The target is a DUF4440 domain-containing protein from Bacillales.

Target sequence: MNFERTHDAFIKDWQEAMHSGDTTKLENMTDDYTVVFYDENVLEPATFTKAEAIAGMRSSAADLKGMKKRFDDRVISMKTETRAVVFYRMHIIHEGRSLAELFTIEHWTEEEGQWLLAAEIQQRVR

Starting minibinder sequence: MKAIIDFLQSLNSEELKEVAKDFRKVFYKYADYFPQNGSLKYFNIDMVKAQFGDDGIDSEEYQEKLEEIEKMSTYEVIEGIVEIMDEMAENQ

The two are predicted to dock like this:
Amino acid sequence: MNFERTHDAFIKDWQEAMHSGDTTKLENMTDDYTVVFYDENVLEPATFTKAEAIAGMRSSAADLKGMKKRFDDRVISMKTETRAVVFYRMHIIHEGRSLAELFTIEHWTEEEGQWLLAAEIQQRVR
Amino acid sequence: MKAIIDFLQSLNSEELKEVAKDFRKVFYKYADYFPQNGSLKYFNIDMVKAQFGDDGIDSEEYQEKLEEIEKMSTYEVIEGIVEIMDEMAENQ
């Protein structure tokens, strides 16, 4: 299975979710998945479990419906048959203006023929 | 411990060196875009905290390291994160 094609689909599925408000196609995560958000002016980063992250994705897609995510400068840093690390810049765009920019580090693992998101860091920029 | 740090620790030496190299390259390119006091410093601190462990975070050494990070430029923070990844790779 081609990981780059899987990740291209993940990016496309985000755009569809931002339009529809439905994040179901994005929710392919490992059971122990977590995401950590590092933000400006926050003493402790926020950590979310899989269930919390899915709830947050659903809420975010609904609240930001009609906005766009732009994924810039993607680097697939390492990829084996079963593991991958991806870096990219992500912008939240509304009416042609960037409202937020985050640098993302993703860890993916392949389990039983399916690539799953296993861990994520979001690094807020201005 | 944060999941991404657990993930980094699960990589073999060769894999982790590749990630560290790409982290430096990506983050150096955009270092001037990060706030002077913000997300990268907090990530660096979390990685340092993992090195010290639960018992070590009360030490003067840990507190001195936090004070050092507070004074670092974004470029120095990026190098600090890379250095920790390199140390993880050496301890495989």

All structures and effects on binding described here are computed predictions, not measurements.

## Variant 1: Asp46Ile

In the Asp46Ile variant, the predicted interaction with the target is weakened relative to the starting sequence, which remains the working design. Asp46, in the binder's third helix, lies against target Tyr38 and hydrogen bonds to it. Isoleucine's side chain cannot form that bond, which may explain the loss, though the variant has no reliable modelled complex to confirm this.

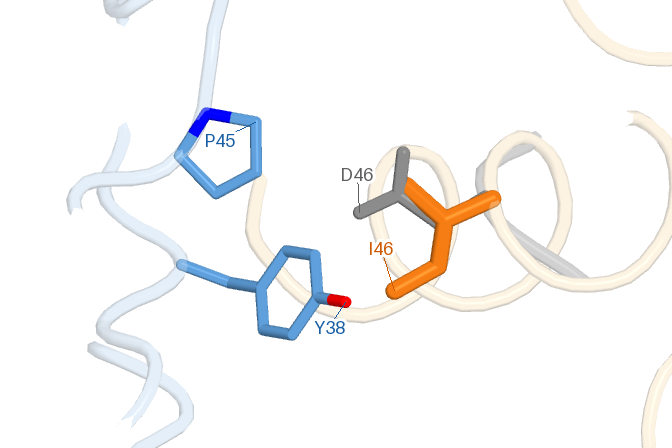
Asp46Ile, overlaid on the working design's pose near target Tyr38 and Pro45, with the old side chain gray, the new one orange and target residues blue. Dashes in these pictures mark polar contacts in a single prediction; some don't hold up in repeat predictions, and the text doesn't count them.

## Variant 2: Phe23Val

As a result of Phe23Val, a great deal of predicted affinity is lost. Phe23 projects from the binder's second helix onto Phe87 and Ile105, hydrophobic residues on the target's strands, and with valine there the binder finds no convincing placement. Valine is also hydrophobic, but is probably too short to cover this patch and is less suited to a helix.

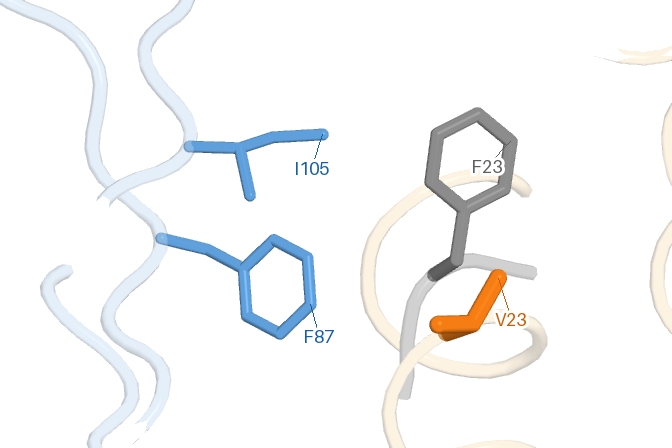
Phe23Val beside target Phe87 and Ile105.

## Variant 3: Phe7Ala/Pro35Gly

Built from the working design, Phe7Ala/Pro35Gly is predicted to be the weaker binder, and its pose is uncertain. Phe7, in the first helix, rests on target Val85 and His107, while Pro35, in a binder loop, touches target Glu40. Alanine removes a large packing surface and glycine makes the loop more flexible. Either could be responsible.

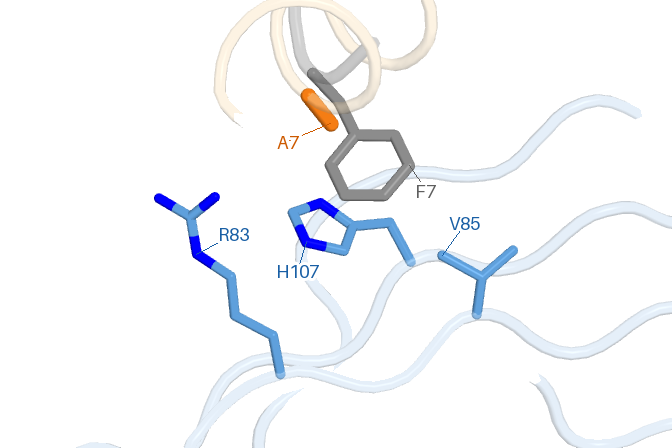
Phe7Ala near target Arg83, Val85 and His107.

## Variant 4: Val19Ile/Phe23Leu

In silico, Val19Ile/Phe23Leu should sharply lower affinity for the target. These residues lie a turn apart on the second helix, Val19 against target Met78 and Val85, and Phe23 against target Phe87 and Ile105. Both substitutions keep hydrophobic character, yet no dependable complex emerges. This suggests that shape matters here, although the added bulk at 19 cannot be separated from the missing ring at 23.

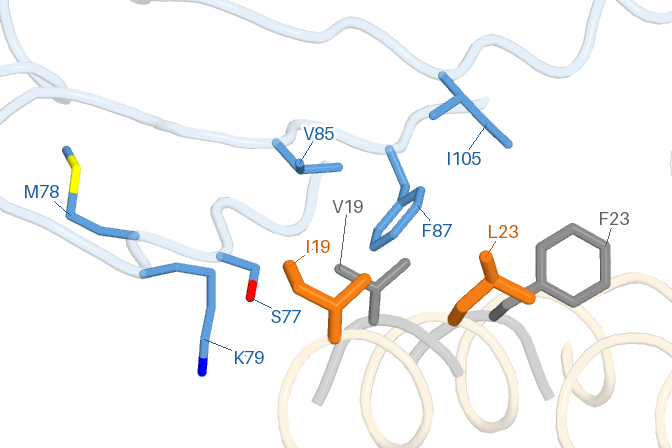
Val19Ile/Phe23Leu with target Met78, Val85, Phe87 and Ile105.

## Variant 5: Val19Met

Predicted binding after Val19Met is much weaker. Valine's fit against target Met78 and Val85 gives way to an unresolved binding mode. Methionine is longer and more flexible, and the space may only accommodate a compact side chain. That reading also fits the variant containing Val19Ile.

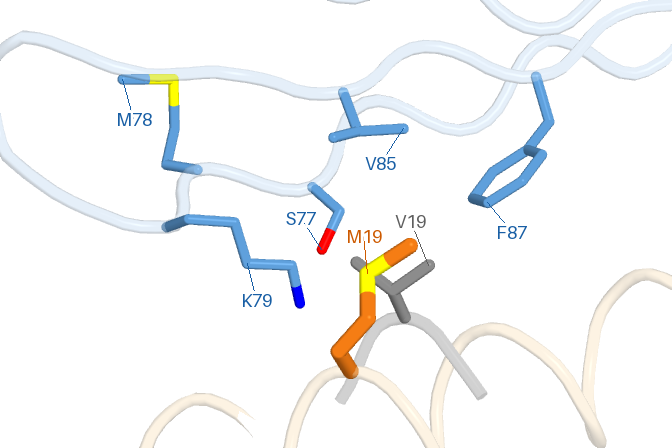
Val19Met near target Met78, Val85 and Phe87.

## Variant 6: Glu18Lys/Phe27Ile

The expected effect of Glu18Lys/Phe27Ile is to weaken binding. On the second helix, Glu18 only grazes target Ser77 and Met78, whereas Phe27 sits against target Phe103. The variant cannot be placed with confidence. Losing the contact between aromatic rings is a plausible cause, but the charge reversal at 18 may contribute too.

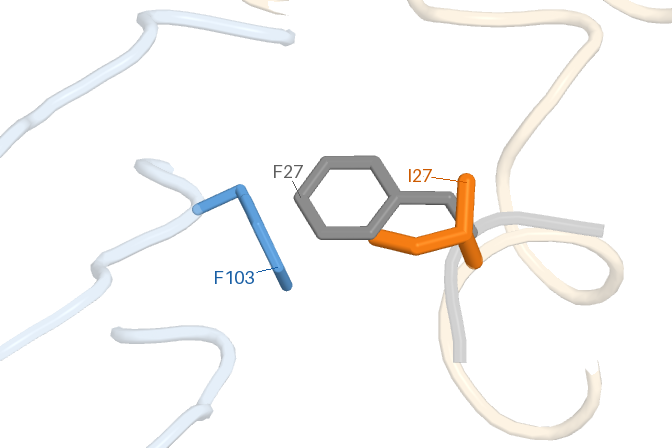
Phe27Ile beside target Phe103.

## Variant 7: Glu15Lys/Pro35Asp

In the Glu15Lys/Pro35Asp variant, the modelled interaction is greatly weakened, with no trustworthy pose. Glu15, early in the second helix, contacts target Met78 and forms a salt bridge with target Arg83; Pro35 adjoins target Glu40. Each substitution could bring like charges together, lysine by the arginine and aspartate by the glutamate, so repulsion at either site is possible.

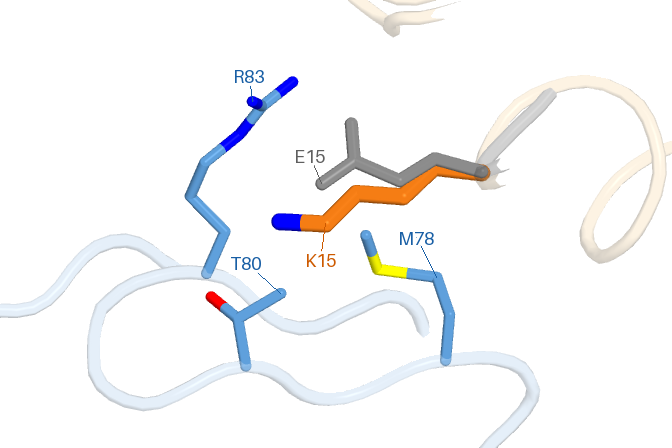
Glu15Lys, overlaid on the working design's pose near target Met78, Thr80 and Arg83.

## Variant 8: Leu40Asn

With Leu40Asn, much of the predicted affinity is lost, along with any well-defined complex. Binder Leu40, in the third helix, only brushes target Gln123, so its target contacts do not explain the size of the effect. Leucine may instead support the binder's own fold, a role that polar asparagine would fill poorly.

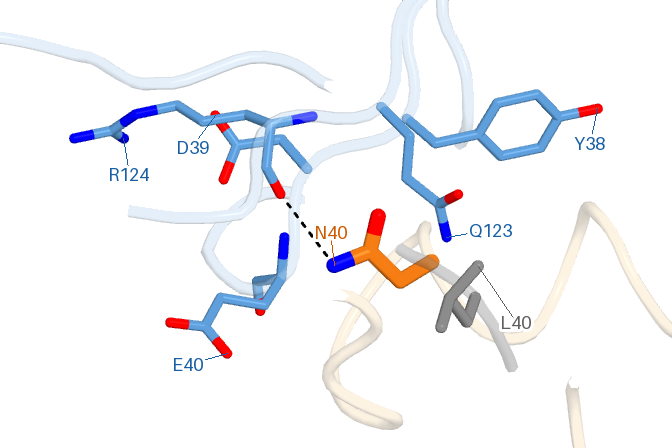
Leu40Asn near target Tyr38, Glu40 and Gln123.

## Variant 9: Asp22Met/Tyr42Phe

Compared with the working design, Asp22Met/Tyr42Phe is the weaker predicted binder. In the second helix, Asp22 hydrogen bonds to target Ser77 and touches target Phe87; methionine gives up the bond and lies against target Asp73 and Phe87. In the third helix, Phe42 keeps tyrosine's packing with target Tyr38 and Leu43 and reaches target Pro45, but lacks the hydroxyl to bond with the backbone of target Val42.

The binder also shifts. Its Ser10 and Glu15 let go of target Arg83 and bond instead to target Lys79 and Ser77, respectively. The new contacts apparently fail to make up for the old, and neither substitution can be singled out.

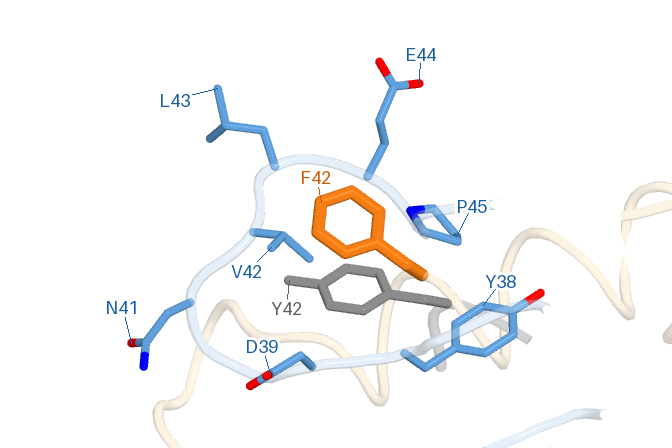
Tyr42Phe with target Tyr38, Val42, Leu43 and Pro45.

## Variant 10: Lys2Val/Phe43Tyr

In silico, Lys2Val/Phe43Tyr should leave affinity about the same, and it is not carried forward. Near the binder's N terminus, Val2 loses lysine's contact with target Val36. In the third helix, Phe43 lies on target Tyr38 and Ile121, while Tyr43 leaves Tyr38 to pack with target Ile105 and Ile121 and hydrogen bond to target His107.

Elsewhere, binder Ile4 gains contact with target His107, and binder Pro35 and Ser39 make new contacts with target Gln123. The Glu15 salt bridge and some packing by binder Val19 and Phe23 disappear. Gains and losses seem to cancel.

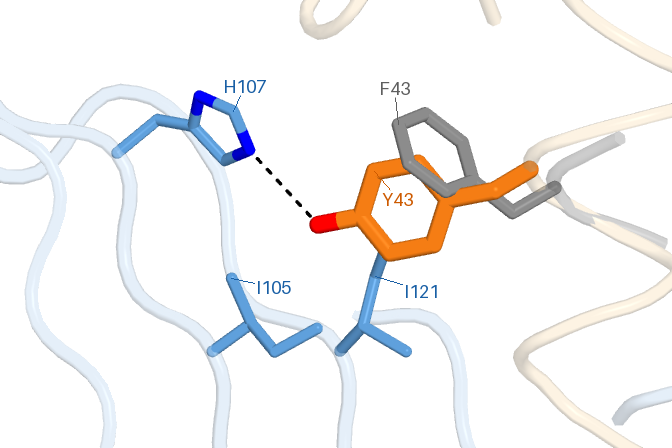
Phe43Tyr near target Ile105, His107 and Ile121, with the previous binder overlaid on the new pose.

## Variant 11: Glu15Phe/Glu18Lys

After Glu15Phe/Glu18Lys, binding is predicted to be far weaker, and the binder's position is uncertain. Phenylalanine puts a bulky ring where Glu15 meets target Met78 and Arg83, and lysine reverses the charge a turn away. Removing both carboxylates may suit this region poorly, since the target presents Lys79 as well as Arg83, but the individual effects are unknown.

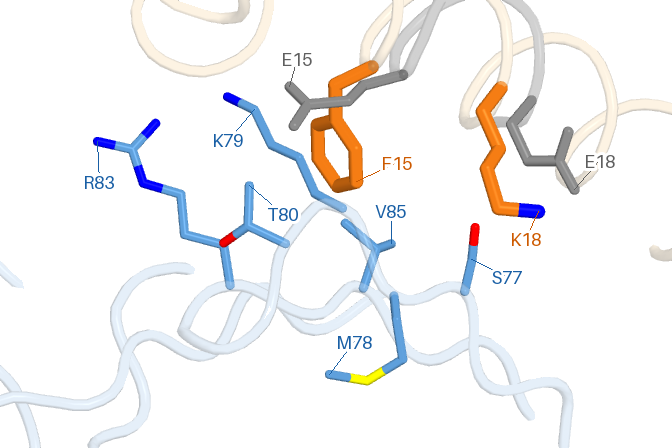
Glu15Phe/Glu18Lys near target Ser77, Met78, Lys79 and Arg83.

## Variant 12: Glu15Asn

On its own, Glu15Asn is expected to weaken binding. Asparagine still touches target Met78 but cannot form a salt bridge with target Arg83, and binder Val19 loses contact with target Val85. All three replacements at 15 are consistent with a preference for an acidic side chain. The bridge itself may not be the whole reason, since Lys2Val/Phe43Tyr loses it at no net predicted cost.

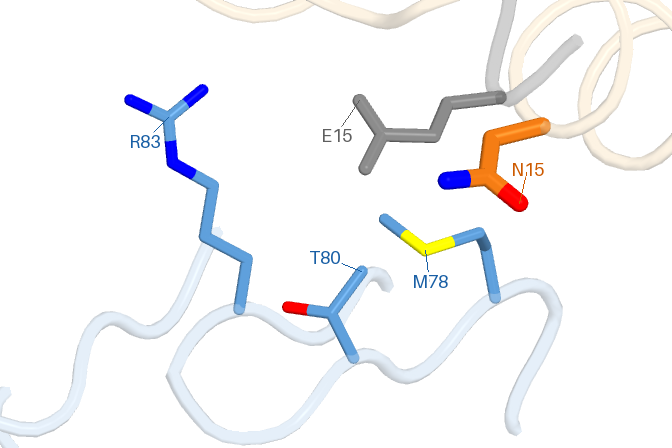
Glu15Asn with target Met78, Thr80 and Arg83.

## Variant 13: Leu40Gln/Phe43His

In the Leu40Gln/Phe43His variant, the computed interaction is severely weakened. Both substitutions make the third helix more polar, one at the fringe near target Gln123 and the other against target Tyr38 and Ile121. No credible pose results. Because Leu40Asn alone has a similarly large effect, losing the leucine could be enough, and the variant says little about histidine at 43.

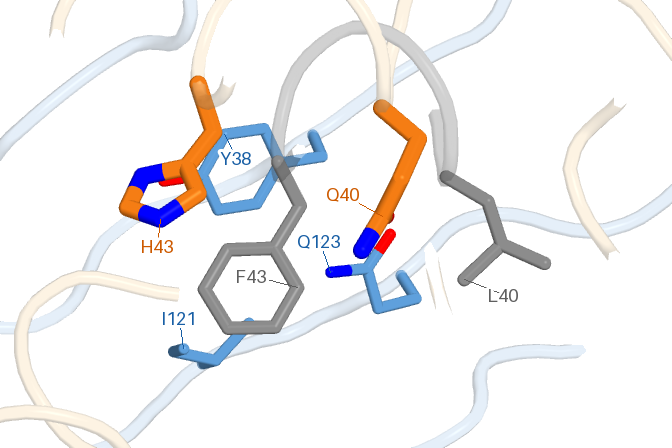
Leu40Gln/Phe43His, overlaid on the working design's pose near target Tyr38, Ile121 and Gln123.

## Variant 14: Pro35Ser/Glu70Lys

As a result of Pro35Ser/Glu70Lys, predicted affinity is gained, and this becomes the working design. Where proline simply touches target Glu40, serine hydrogen bonds to it. Serine offers a hydroxyl and a backbone NH, both absent in proline, without the negative charge of aspartate. Binder Tyr42, meanwhile, loses its bond to the backbone of target Val42.

Position 70, in the fourth helix, has no consistent target contact before or after. Ser35 is therefore the likelier source of the gain, but it is not tested alone.

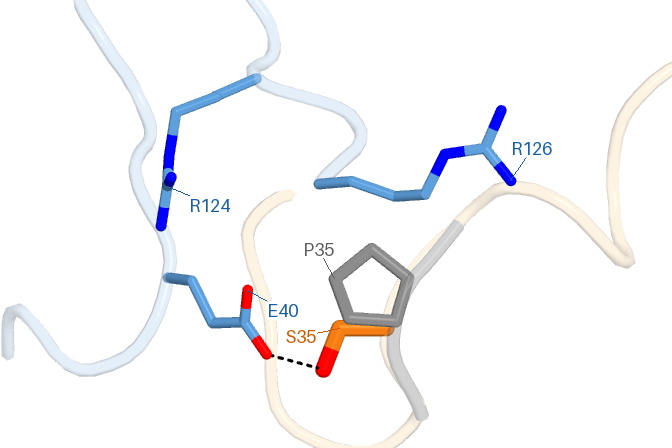
Pro35Ser near target Glu40, Arg124 and Arg126.

## Variant 15: Phe43Gln

Built on the new working design, Phe43Gln is predicted to be the much stronger binder and is carried forward. Phe43 now lies against target Tyr38, Ile121 and Gln123. Glutamine keeps the packing with Tyr38 and Ile121, and its amide hydrogen bonds to Gln123. The site is partly polar, so a flexible side chain that both packs and bonds probably suits it better than a ring.

Nearby adjustments may contribute: binder Ile4 meets target His107, and binder Tyr33 bonds to target Arg89. The gain comes despite binder Asp6 approaching the like-charged target Asp32, binder Val26 leaving target Val75, and binder Ser39 losing its bond to the backbone of target Arg124.

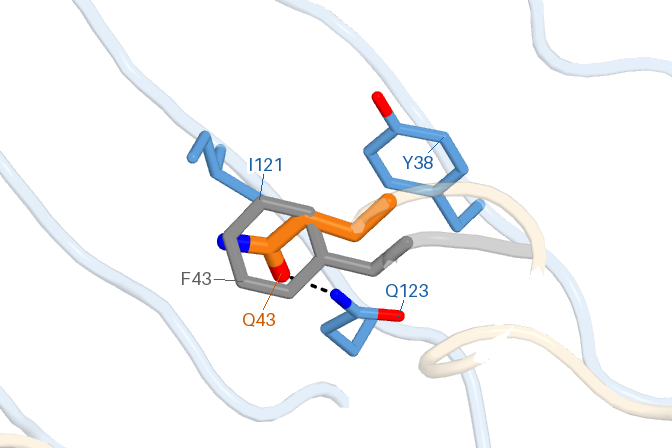
Phe43Gln with target Tyr38, Ile121 and Gln123.

## Variant 16: Asp22Arg/Tyr42Glu

In silico, Asp22Arg/Tyr42Glu should lower affinity steeply. In the working design, Asp22 bonds to target Ser77, touches target Phe87 and forms a salt bridge with target Lys79, which arginine would be expected to repel. Glutamate at 42 replaces the ring covering target Tyr38 and Leu43 with a charge. Either change could explain why no stable placement is found.

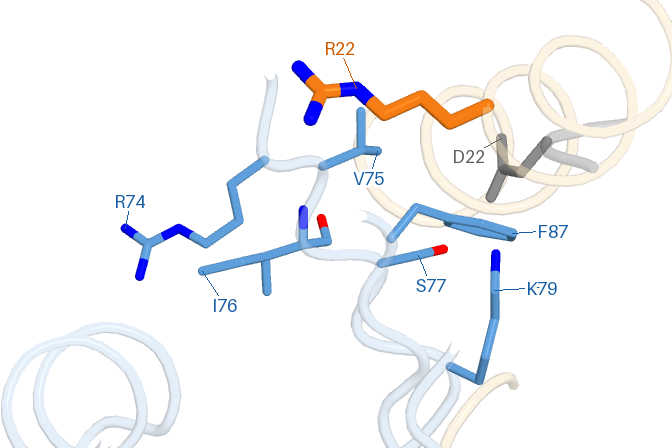
Asp22Arg, overlaid on the working design's pose near target Ser77, Lys79 and Phe87.

## Variant 17: Phe23Arg

Modelled binding after Phe23Arg is far weaker, with no reliable complex. Arginine brings a charge to the hydrophobic patch of target Phe87 and Ile105, where burying it is probably costly. Together with the valine and leucine variants, this points to a need for a large, nonpolar ring at 23.

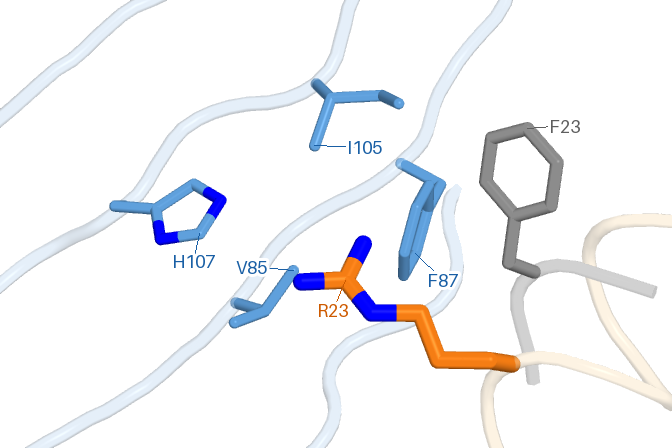
Phe23Arg near target Val85, Phe87, Ile105 and His107.

## Variant 18: Phe27Tyr/Ser73Asp

The predicted effect of Phe27Tyr/Ser73Asp is to strengthen binding, and both substitutions are kept. By now, Phe27 packs against target Phe87, Phe103 and Ile105. Tyrosine preserves all of this and also hydrogen bonds to target Gln123, whereas the earlier isoleucine offers neither ring nor hydroxyl. Binder Asp6 is no longer close to target Asp32, and binder Asp22 loses contact with target Phe87.

Binder position 73, in a loop, makes no lasting target contact as serine or aspartate. The contacts favor Tyr27 as the explanation, though no variant isolates it.

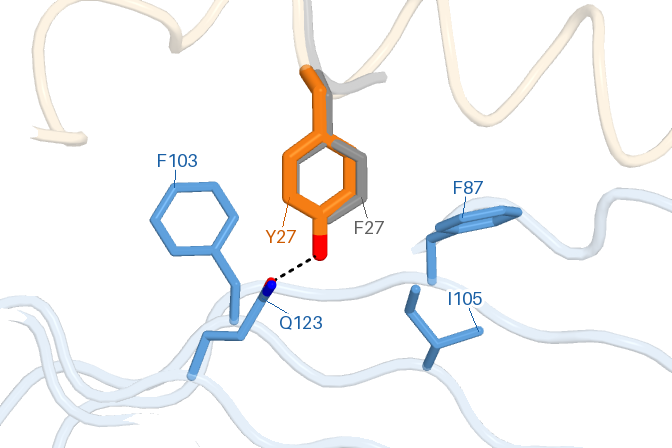
Phe27Tyr with target Phe87, Phe103, Ile105 and Gln123.

## Final design and what the target favors

The best design overall carries Phe27Tyr/Pro35Ser/Phe43Gln/Glu70Lys/Ser73Asp. It has a confidently modelled interface and is predicted to bind far better than the starting design.

Final sequence: MKAIIDFLQSLNSEELKEVAKDFRKVYYKYADYFSQNGSLKYQNIDMVKAQFGDDGIDSEEYQEKLEEIKKMDTYEVIEGIVEIMDEMAENQ

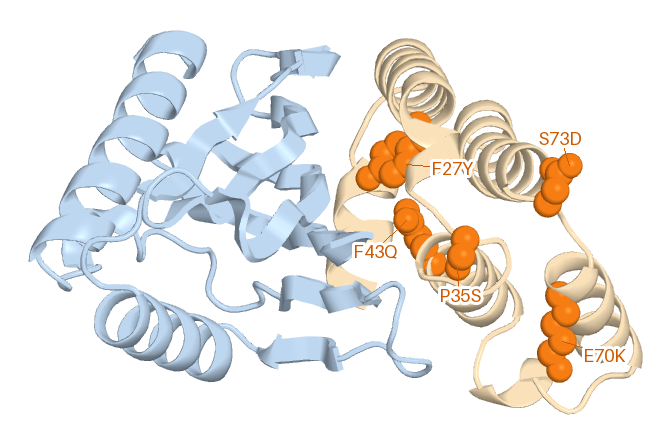
The final complex, with the target pale blue, the binder pale orange and side chains that differ from the start as orange spheres.

The predictions favor closely fitted hydrophobic packing across the target's strands. Binder position 19 calls for a compact valine against target Met78 and Val85, and position 23 for phenylalanine against target Phe87 and Ile105. Aromatic rings at binder positions 7, 27 and 42 also appear useful, covering target Val85 and His107, Phe103, and Tyr38 and Leu43, respectively, though that evidence comes from paired substitutions.

Around this core, they favor neutral hydrogen-bonding side chains that preserve packing. The clearest case is Gln43, bonded to target Gln123. Tyr27 reaching the same residue and Ser35 bonding to target Glu40 are supported less directly. Acidic residues are worth keeping at binder position 46 by target Tyr38, at 15 near target Met78 and Arg83, and probably at 22 by target Ser77, although the final model shows no salt bridge from any of them.

The predictions argue against lengthening Val19, shrinking or charging Phe23, and making binder Leu40 polar, despite how little it touches the target. More tentatively, they disfavor positive charge at binder positions 15, 18 and 22, and negative charge at 35 and 42.